# Mutating a minibinder against a bacterial thioesterase domain-containing protein

The starting design is a 66-residue minibinder whose three helices lie against the N-terminal region of a bacterial thioesterase domain-containing protein.

Target: MLDAAAVQAMLTPLFPGLMGVTLTSVAPDRIVATMAVRPDLCTGGGILHGGAYMAFADTLGAVGTVVNLTDGQRTTTTDSSTKFIAGAKVGSTVTGESIALHRGRTTQVWQTMIRNDQGKLCAVVTQTQLIM

Starting design: SKEERERMRKLADEILEKVKKMSKKRKEEVLEIVAARYGYYFRRGRYMIAAFLGYLLANIQEILKQ

The two are predicted to dock like this:
Amino acid sequence: MLDAAAVQAMLTPLFPGLMGVTLTSVAPDRIVATMAVRPDLCTGGGILHGGAYMAFADTLGAVGTVVNLTDGQRTTTTDSSTKFIAGAKVGSTVTGESIALHRGRTTQVWQTMIRNDQGKLCAVVTQTQLIM
Amino acid sequence: SKEERERMRKLADEILEKVKKMSKKRKEEVLEIVAARYGYYFRRGRYMIAAFLGYLLANIQEILKQ
């Protein structure tokens, strides 16, 4: 299984690297990461953009799926649903925790909770990953 | 396996030491090759190999900034 360092290296040259997603824990059923809330990830009102929440969660669900795959299998997101609950201020750091709800042969379902640096829940994302 | 990942990381670091000694032009040529190989393996679900190449890619980019 890929460890956190290997996954981080794979993501660095890609969109998650551009966003500044940092993996802190990688396990078969649980992925944890942080992301600094930079001004360029924010709305004009200085809070994390809804799309940035979605992209952060998408990364974690995809990572969770990938670390469970056998060599040569691929994955794509087929559904993602986001509940936006609270803002995260520019200059803060958000933490995402994604847990596996289902790890099947052809699909996986991951749910990501994103919290601000005061521990307040800011977004919940559920996504389905197709395995190919 | 853990042993495979450690071997790959050690190999990557050995390659990076050689890259540091190359001319700027040669470093850029190696970067292009690594980037192409990264994309090739990533598209085929070869994520362990892609992680190795991604590590190389990111570090060669950093070397070129120096």

All structures here are modeled, and every verdict on binding is a prediction from the modeled interface, not a measurement.

On binder helix 1, Arg5 forms a salt bridge with target Asp3. On helix 2, Tyr38 and Phe42 cover target Met10, Pro13 and Leu14. The following loop sets Gly45 and Arg46 against target Gly72 and Asp71. Helix 3 runs along the target's first helix, with binder Tyr47 also reaching target Val66. All mutations below are in the binder.

## Round 1: Tyr38 to Phe, Arg46 to Asn

Together, these mutations are predicted to destabilize the complex greatly. Phe38 still rests against target Pro13 and Leu14 but lacks the hydroxyl that bonds to the Met10 backbone. Neutral Asn46 loses the salt bridge to target Asp71, and neighboring Gly45 loses its backbone hydrogen bond. Any of these losses could contribute.

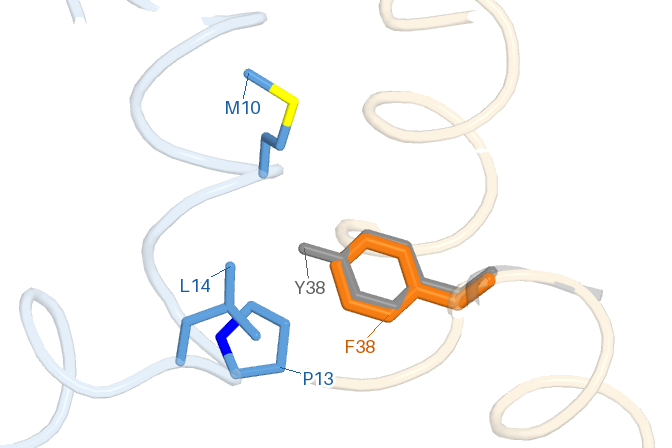
Tyr38 to Phe, with the old side chain gray, the new one orange, and target Met10, Pro13 and Leu14 blue. Dashes in these pictures mark polar contacts in a single prediction; the text counts only contacts that most of the models share.

## Round 2: Ala51 to Trp, Ala58 to Ser

For this variant, predicted binding strength shrinks sharply. The original alanines sit against target Ala6 and Thr12, and the variant cannot be placed reliably. Tryptophan may be too bulky for so close an approach, though serine's effect cannot be separated.

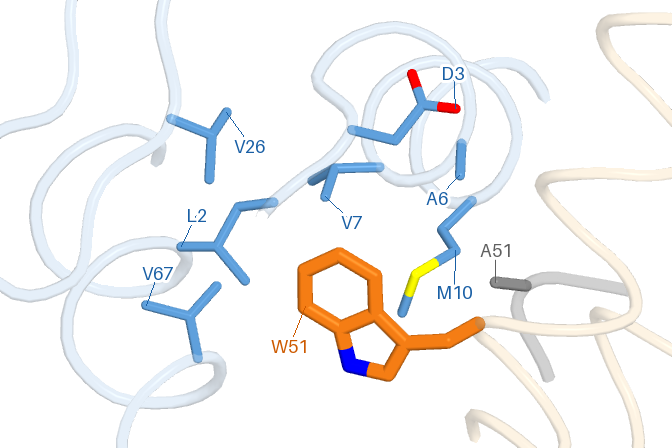
Ala51 to Trp near target Leu2, Ala6 and Met10.

## Round 3: Phe42 to Ile, Met48 to Gln

If these mutations are made, the binder is expected to bind far worse. Phe42 normally covers target Met10 and Leu14, while Met48 meets target Leu2. The new arrangement is uncertain, but removing a ring and adding a polar amide could weaken both hydrophobic contacts.

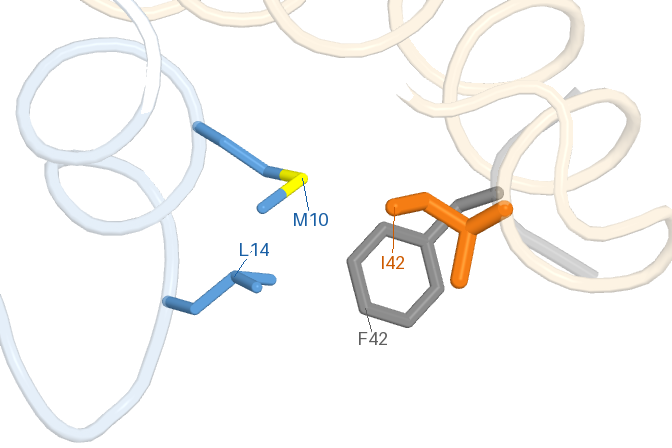
Phe42 to Ile beside target Met10 and Leu14.

## Round 4: Arg5 to Glu, Phe42 to Ile

This variant is modeled as a far worse binder than the running best. No dependable pose emerges. Glutamate may repel target Asp3, which arginine attracts, but Ile42 now appears in two large losses and is also suspect.

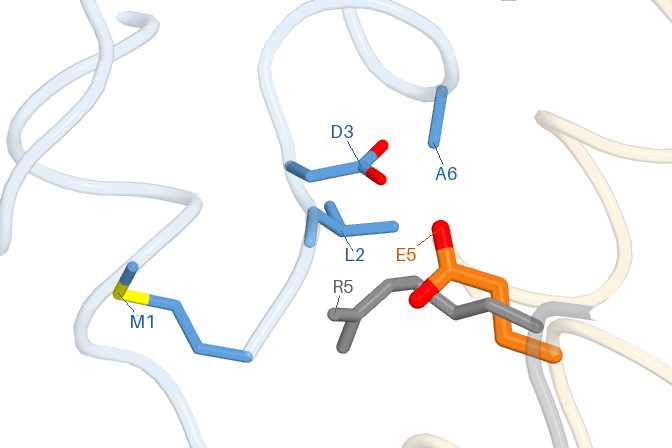
Arg5 to Glu, overlaid on the earlier pose, near target Met1 and Asp3.

## Round 5: Ala51 to Asn, Gly54 to Ala

This variant's predicted engagement with the target fades steeply. Binder Ala51 meets target Ala6, while Gly54 grazes target Ala9 and Pro13. Both mutations add bulk where the helices come close, so crowding is plausible, although the new contacts are unresolved.

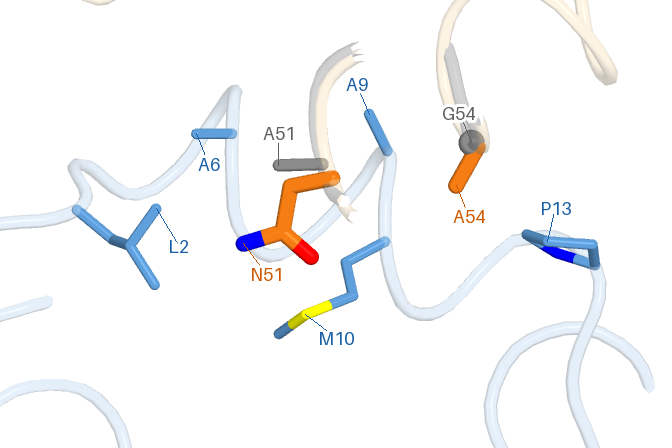
Ala51 to Asn and Gly54 to Ala, overlaid on the earlier pose, near target Ala6, Ala9 and Pro13.

## Round 6: Arg46 to Gln, Gly54 to Tyr

The computed outcome is a strongly destabilized complex. Glutamine lacks the charge that pairs with target Asp71, and tyrosine may not fit in glycine's place. Without a trustworthy pose, both explanations remain inferences.

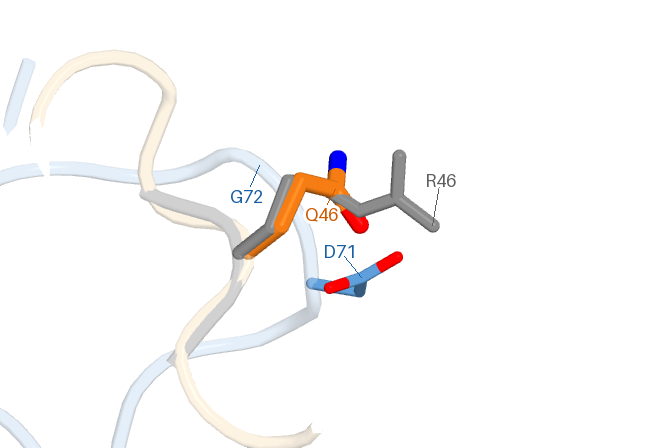
Arg46 to Gln, overlaid on the earlier pose, beside target Asp71 and Gly72.

## Round 7: Gly45 to Glu, Tyr47 to Phe

With this pair, modeled binding strength drops heavily, and the variant's placement is unclear. Replacing flexible Gly45 could disturb its backbone bond to target Gly72, and glutamate brings negative charge near Asp71. Phe47 keeps the ring that meets target Met10 and Val66 but sheds its hydroxyl.

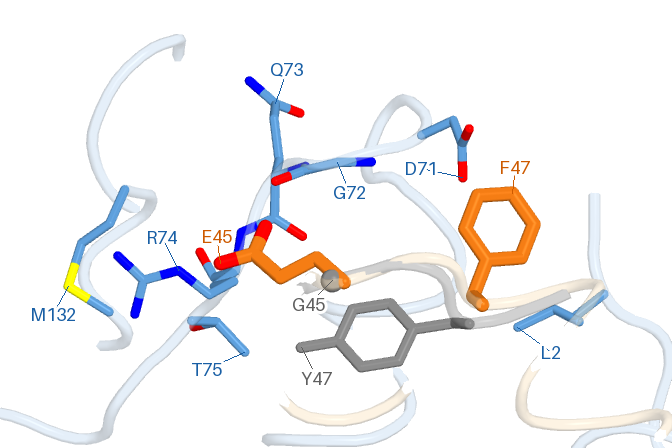
Gly45 to Glu and Tyr47 to Phe, overlaid on the earlier pose, near target Asp71, Gly72 and Gln73.

## Round 8: Gly45 to Ala, Arg46 to Asn

If both mutations are made, the binder is predicted to bind much worse. They alter the two residues holding target Asp71 and Gly72. The model leaves the new geometry unsettled, but the binder loop may lose its shape along with its charge.

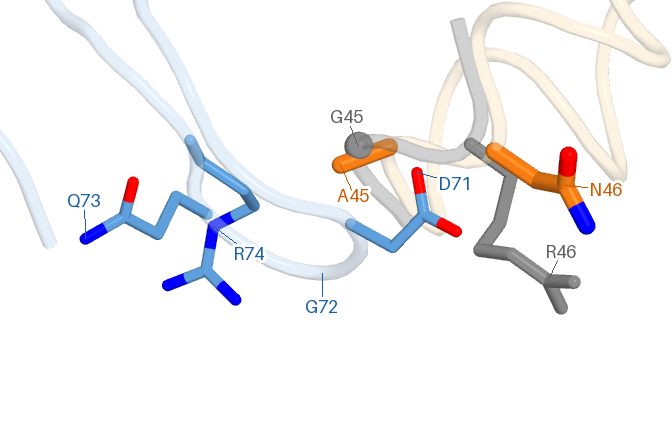
Gly45 to Ala and Arg46 to Asn beside target Asp71 through Arg74.

## Round 9: Tyr38 to Leu, Arg43 to Asp

This variant is predicted to be a much poorer binder than the running best, and it has no reliable pose. Leucine cannot reproduce tyrosine's flat ring or its hydrogen bond to target Met10. Binder Arg43 only brushes target Arg74, making position 38 the likelier cause.

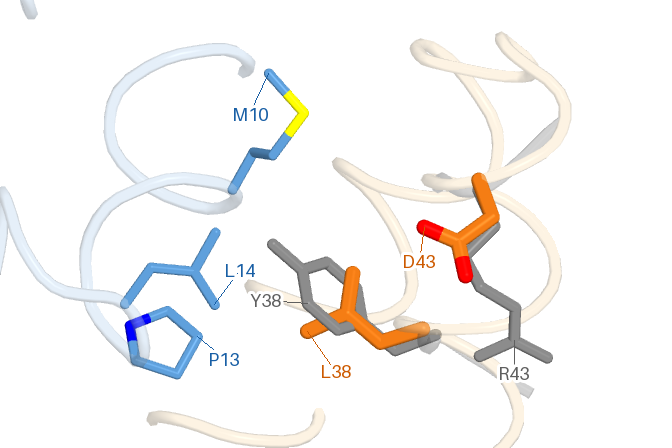
Tyr38 to Leu and Arg43 to Asp, with target Met10, Pro13 and Leu14.

## Round 10: Arg5 to Lys, Ala58 to Thr

This variant's predicted engagement intensifies greatly, and both mutations carry forward in the new running best. Lys5 keeps the salt bridge to target Asp3 but gives up arginine's packing there and its hydrogen bond to Met1. Thr58, like alanine, rests against target Thr12, perhaps filling the space better. Binder Tyr38 also stops packing against target Pro13. These contacts do not explain so large a gain.

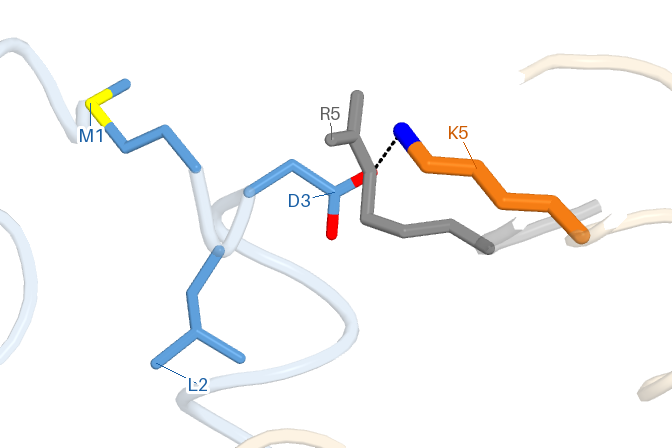
Arg5 to Lys beside target Met1, Leu2 and Asp3.

## Round 11: Tyr47 to Met, Ala51 to Ser

These mutations are computed to destabilize the complex severely, leaving the binder's position doubtful. Methionine removes the ring against target Met10 and Val66, while serine adds polarity beside target Ala6. Either could spoil hydrophobic packing.

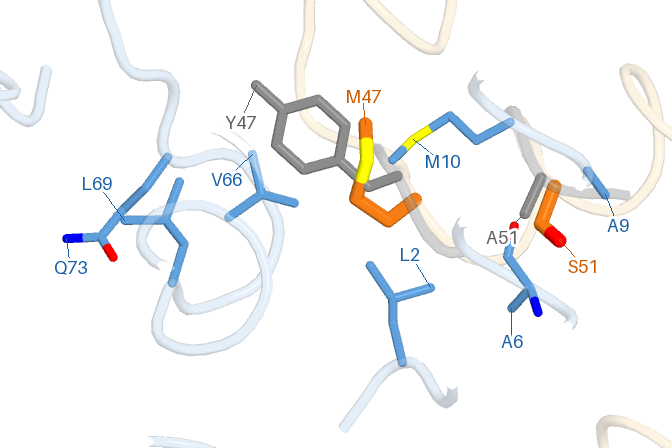
Tyr47 to Met and Ala51 to Ser, overlaid on the earlier pose, near target Ala6, Met10 and Val66.

## Round 12: Arg46 to His, Tyr47 to Gln

For this variant, expected binding strength shrinks drastically, and no new contacts can be assigned. Histidine, shorter and mostly neutral, probably pairs poorly with target Asp71. Polar glutamine seems ill suited to target Met10 and Val66.

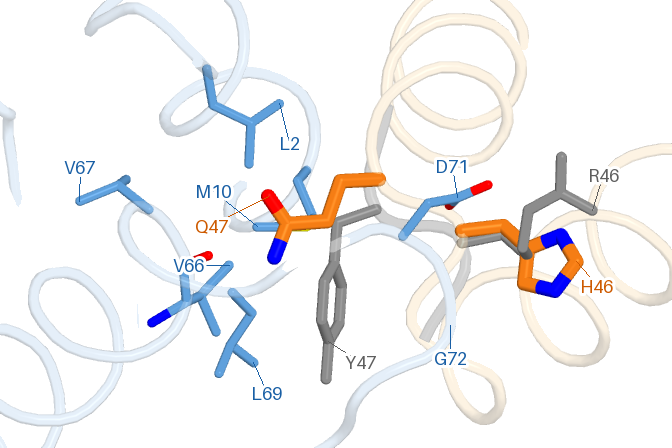
Arg46 to His and Tyr47 to Gln, overlaid on the earlier pose, near target Met10, Val66 and Asp71.

## Round 13: Arg37 to Leu, Tyr55 to Ala

With these mutations, the binder is expected to bind worse. Position 37 makes no lasting target contact with either side chain. Tyr55 only skims target Ala9 in the running best, as does its replacement, so the contacts leave this loss unexplained.

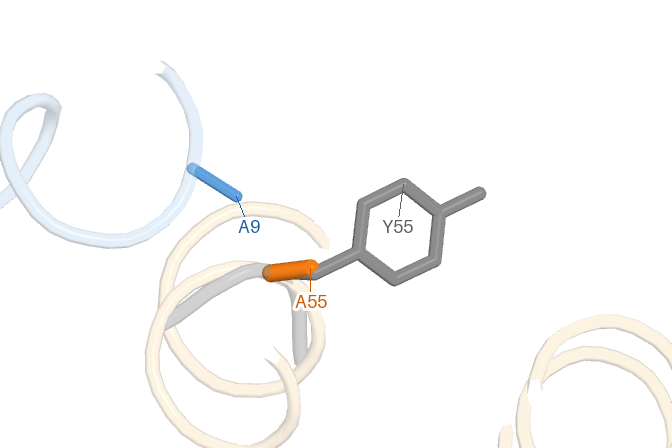
Tyr55 to Ala beside target Ala9.

## Round 14: Phe42 to Ile, Arg43 to Tyr

This variant is modeled as a far weaker binder than the running best, and it cannot be positioned with confidence. Ile42 has now fared badly alongside three different mutations. Although never tested alone, it appears a poor substitute for the ring over target Met10 and Leu14.

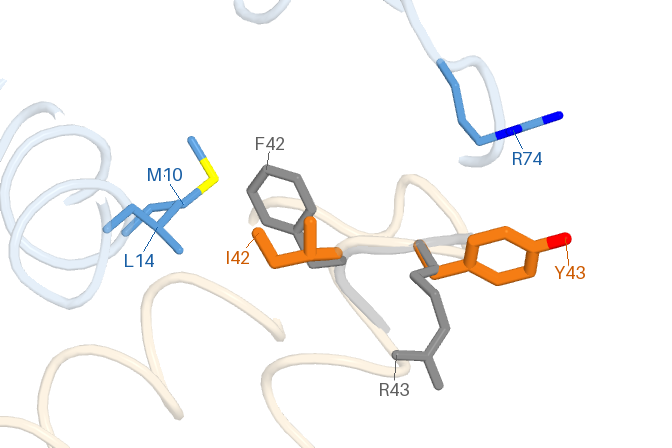
Phe42 to Ile and Arg43 to Tyr near target Met10, Leu14 and Arg74.

## Round 15: Asp13 to Ala, Gln61 to Arg

This variant's predicted engagement intensifies, and both mutations join the running best. Binder position 13 has no persistent target contact before or after, while Arg61 newly grazes target Pro13, which hardly explains the gain. Alanine may stabilize helix 1, or a more positive binder may suit the site's aspartates.

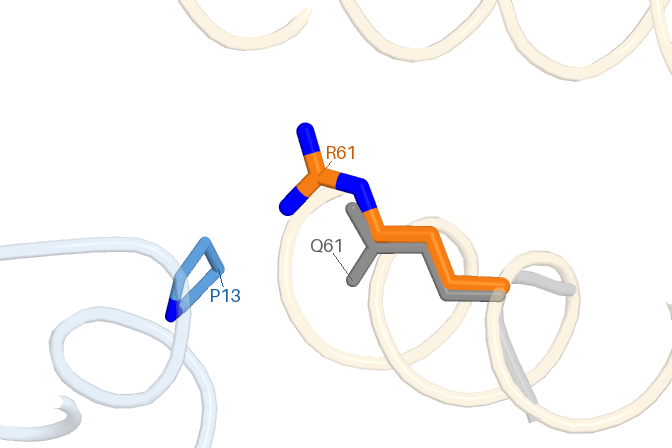
Gln61 to Arg beside target Pro13.

## Round 16: Tyr38 to Phe, Arg43 to Asp

This pair is predicted to leave the complex about as stable, so the running best stands. Phe38 loses the hydrogen bond to target Met10 but lies against Met10, Pro13 and Leu14. Asp43, like arginine, only brushes target Arg74. This tolerance points toward Asn46 in round 1 and Leu38 in round 9 as the damaging mutations, although the surrounding sequence has since changed.

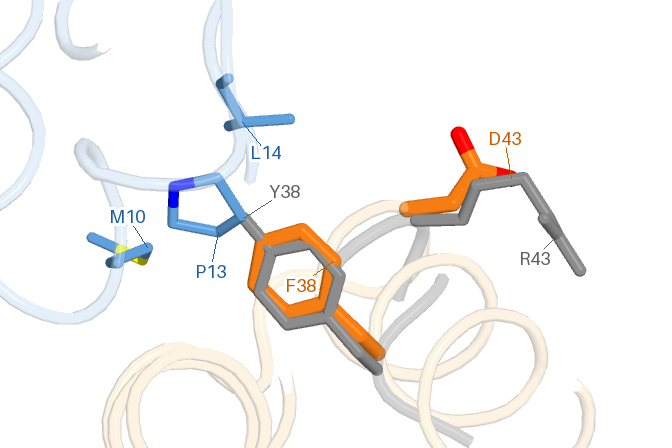
Tyr38 to Phe and Arg43 to Asp, with target Met10, Pro13 and Leu14.

## The final design

The overall best comes from round 15 and carries Arg5 to Lys, Asp13 to Ala, Ala58 to Thr and Gln61 to Arg. It is predicted to bind far better than the start, with a confidently modeled interface.

Final design: SKEEKERMRKLAAEILEKVKKMSKKRKEEVLEIVAARYGYYFRRGRYMIAAFLGYLLTNIREILKQ

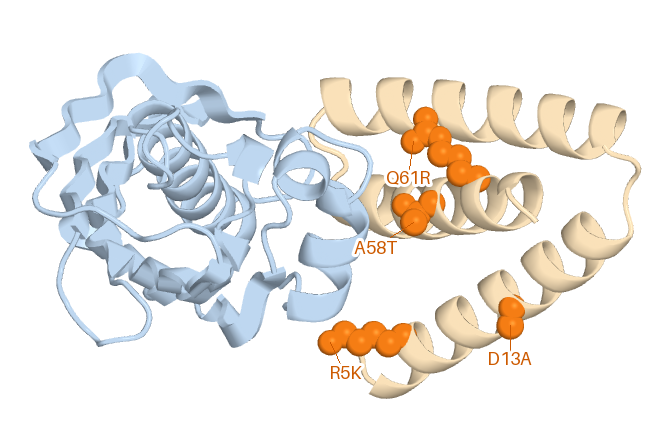
The final complex, with the target pale blue, the binder pale orange and the mutated side chains as orange spheres.

## What this target wants

The predictions favor aromatic rings at binder positions 38, 42 and 47, covering target Met10, Leu14 and Val66. The hydroxyl at 38 appears dispensable. Binder Met48 and Leu57 extend the hydrophobic contact to target Leu2 and Pro13.

At the edges, they favor positive Lys5 and Arg46 opposite target Asp3 and Asp71, with binder Gly45 supplying a backbone hydrogen bond. Lys5 with Thr58, and Ala13 with Arg61, are supported only as pairs.

Since every round changes two residues, single-position advice is tentative. Still, the predictions argue against enlarging binder Gly45, Ala51 or Gly54, removing the positive charge at 5 or 46, or replacing the central rings with aliphatic or polar side chains.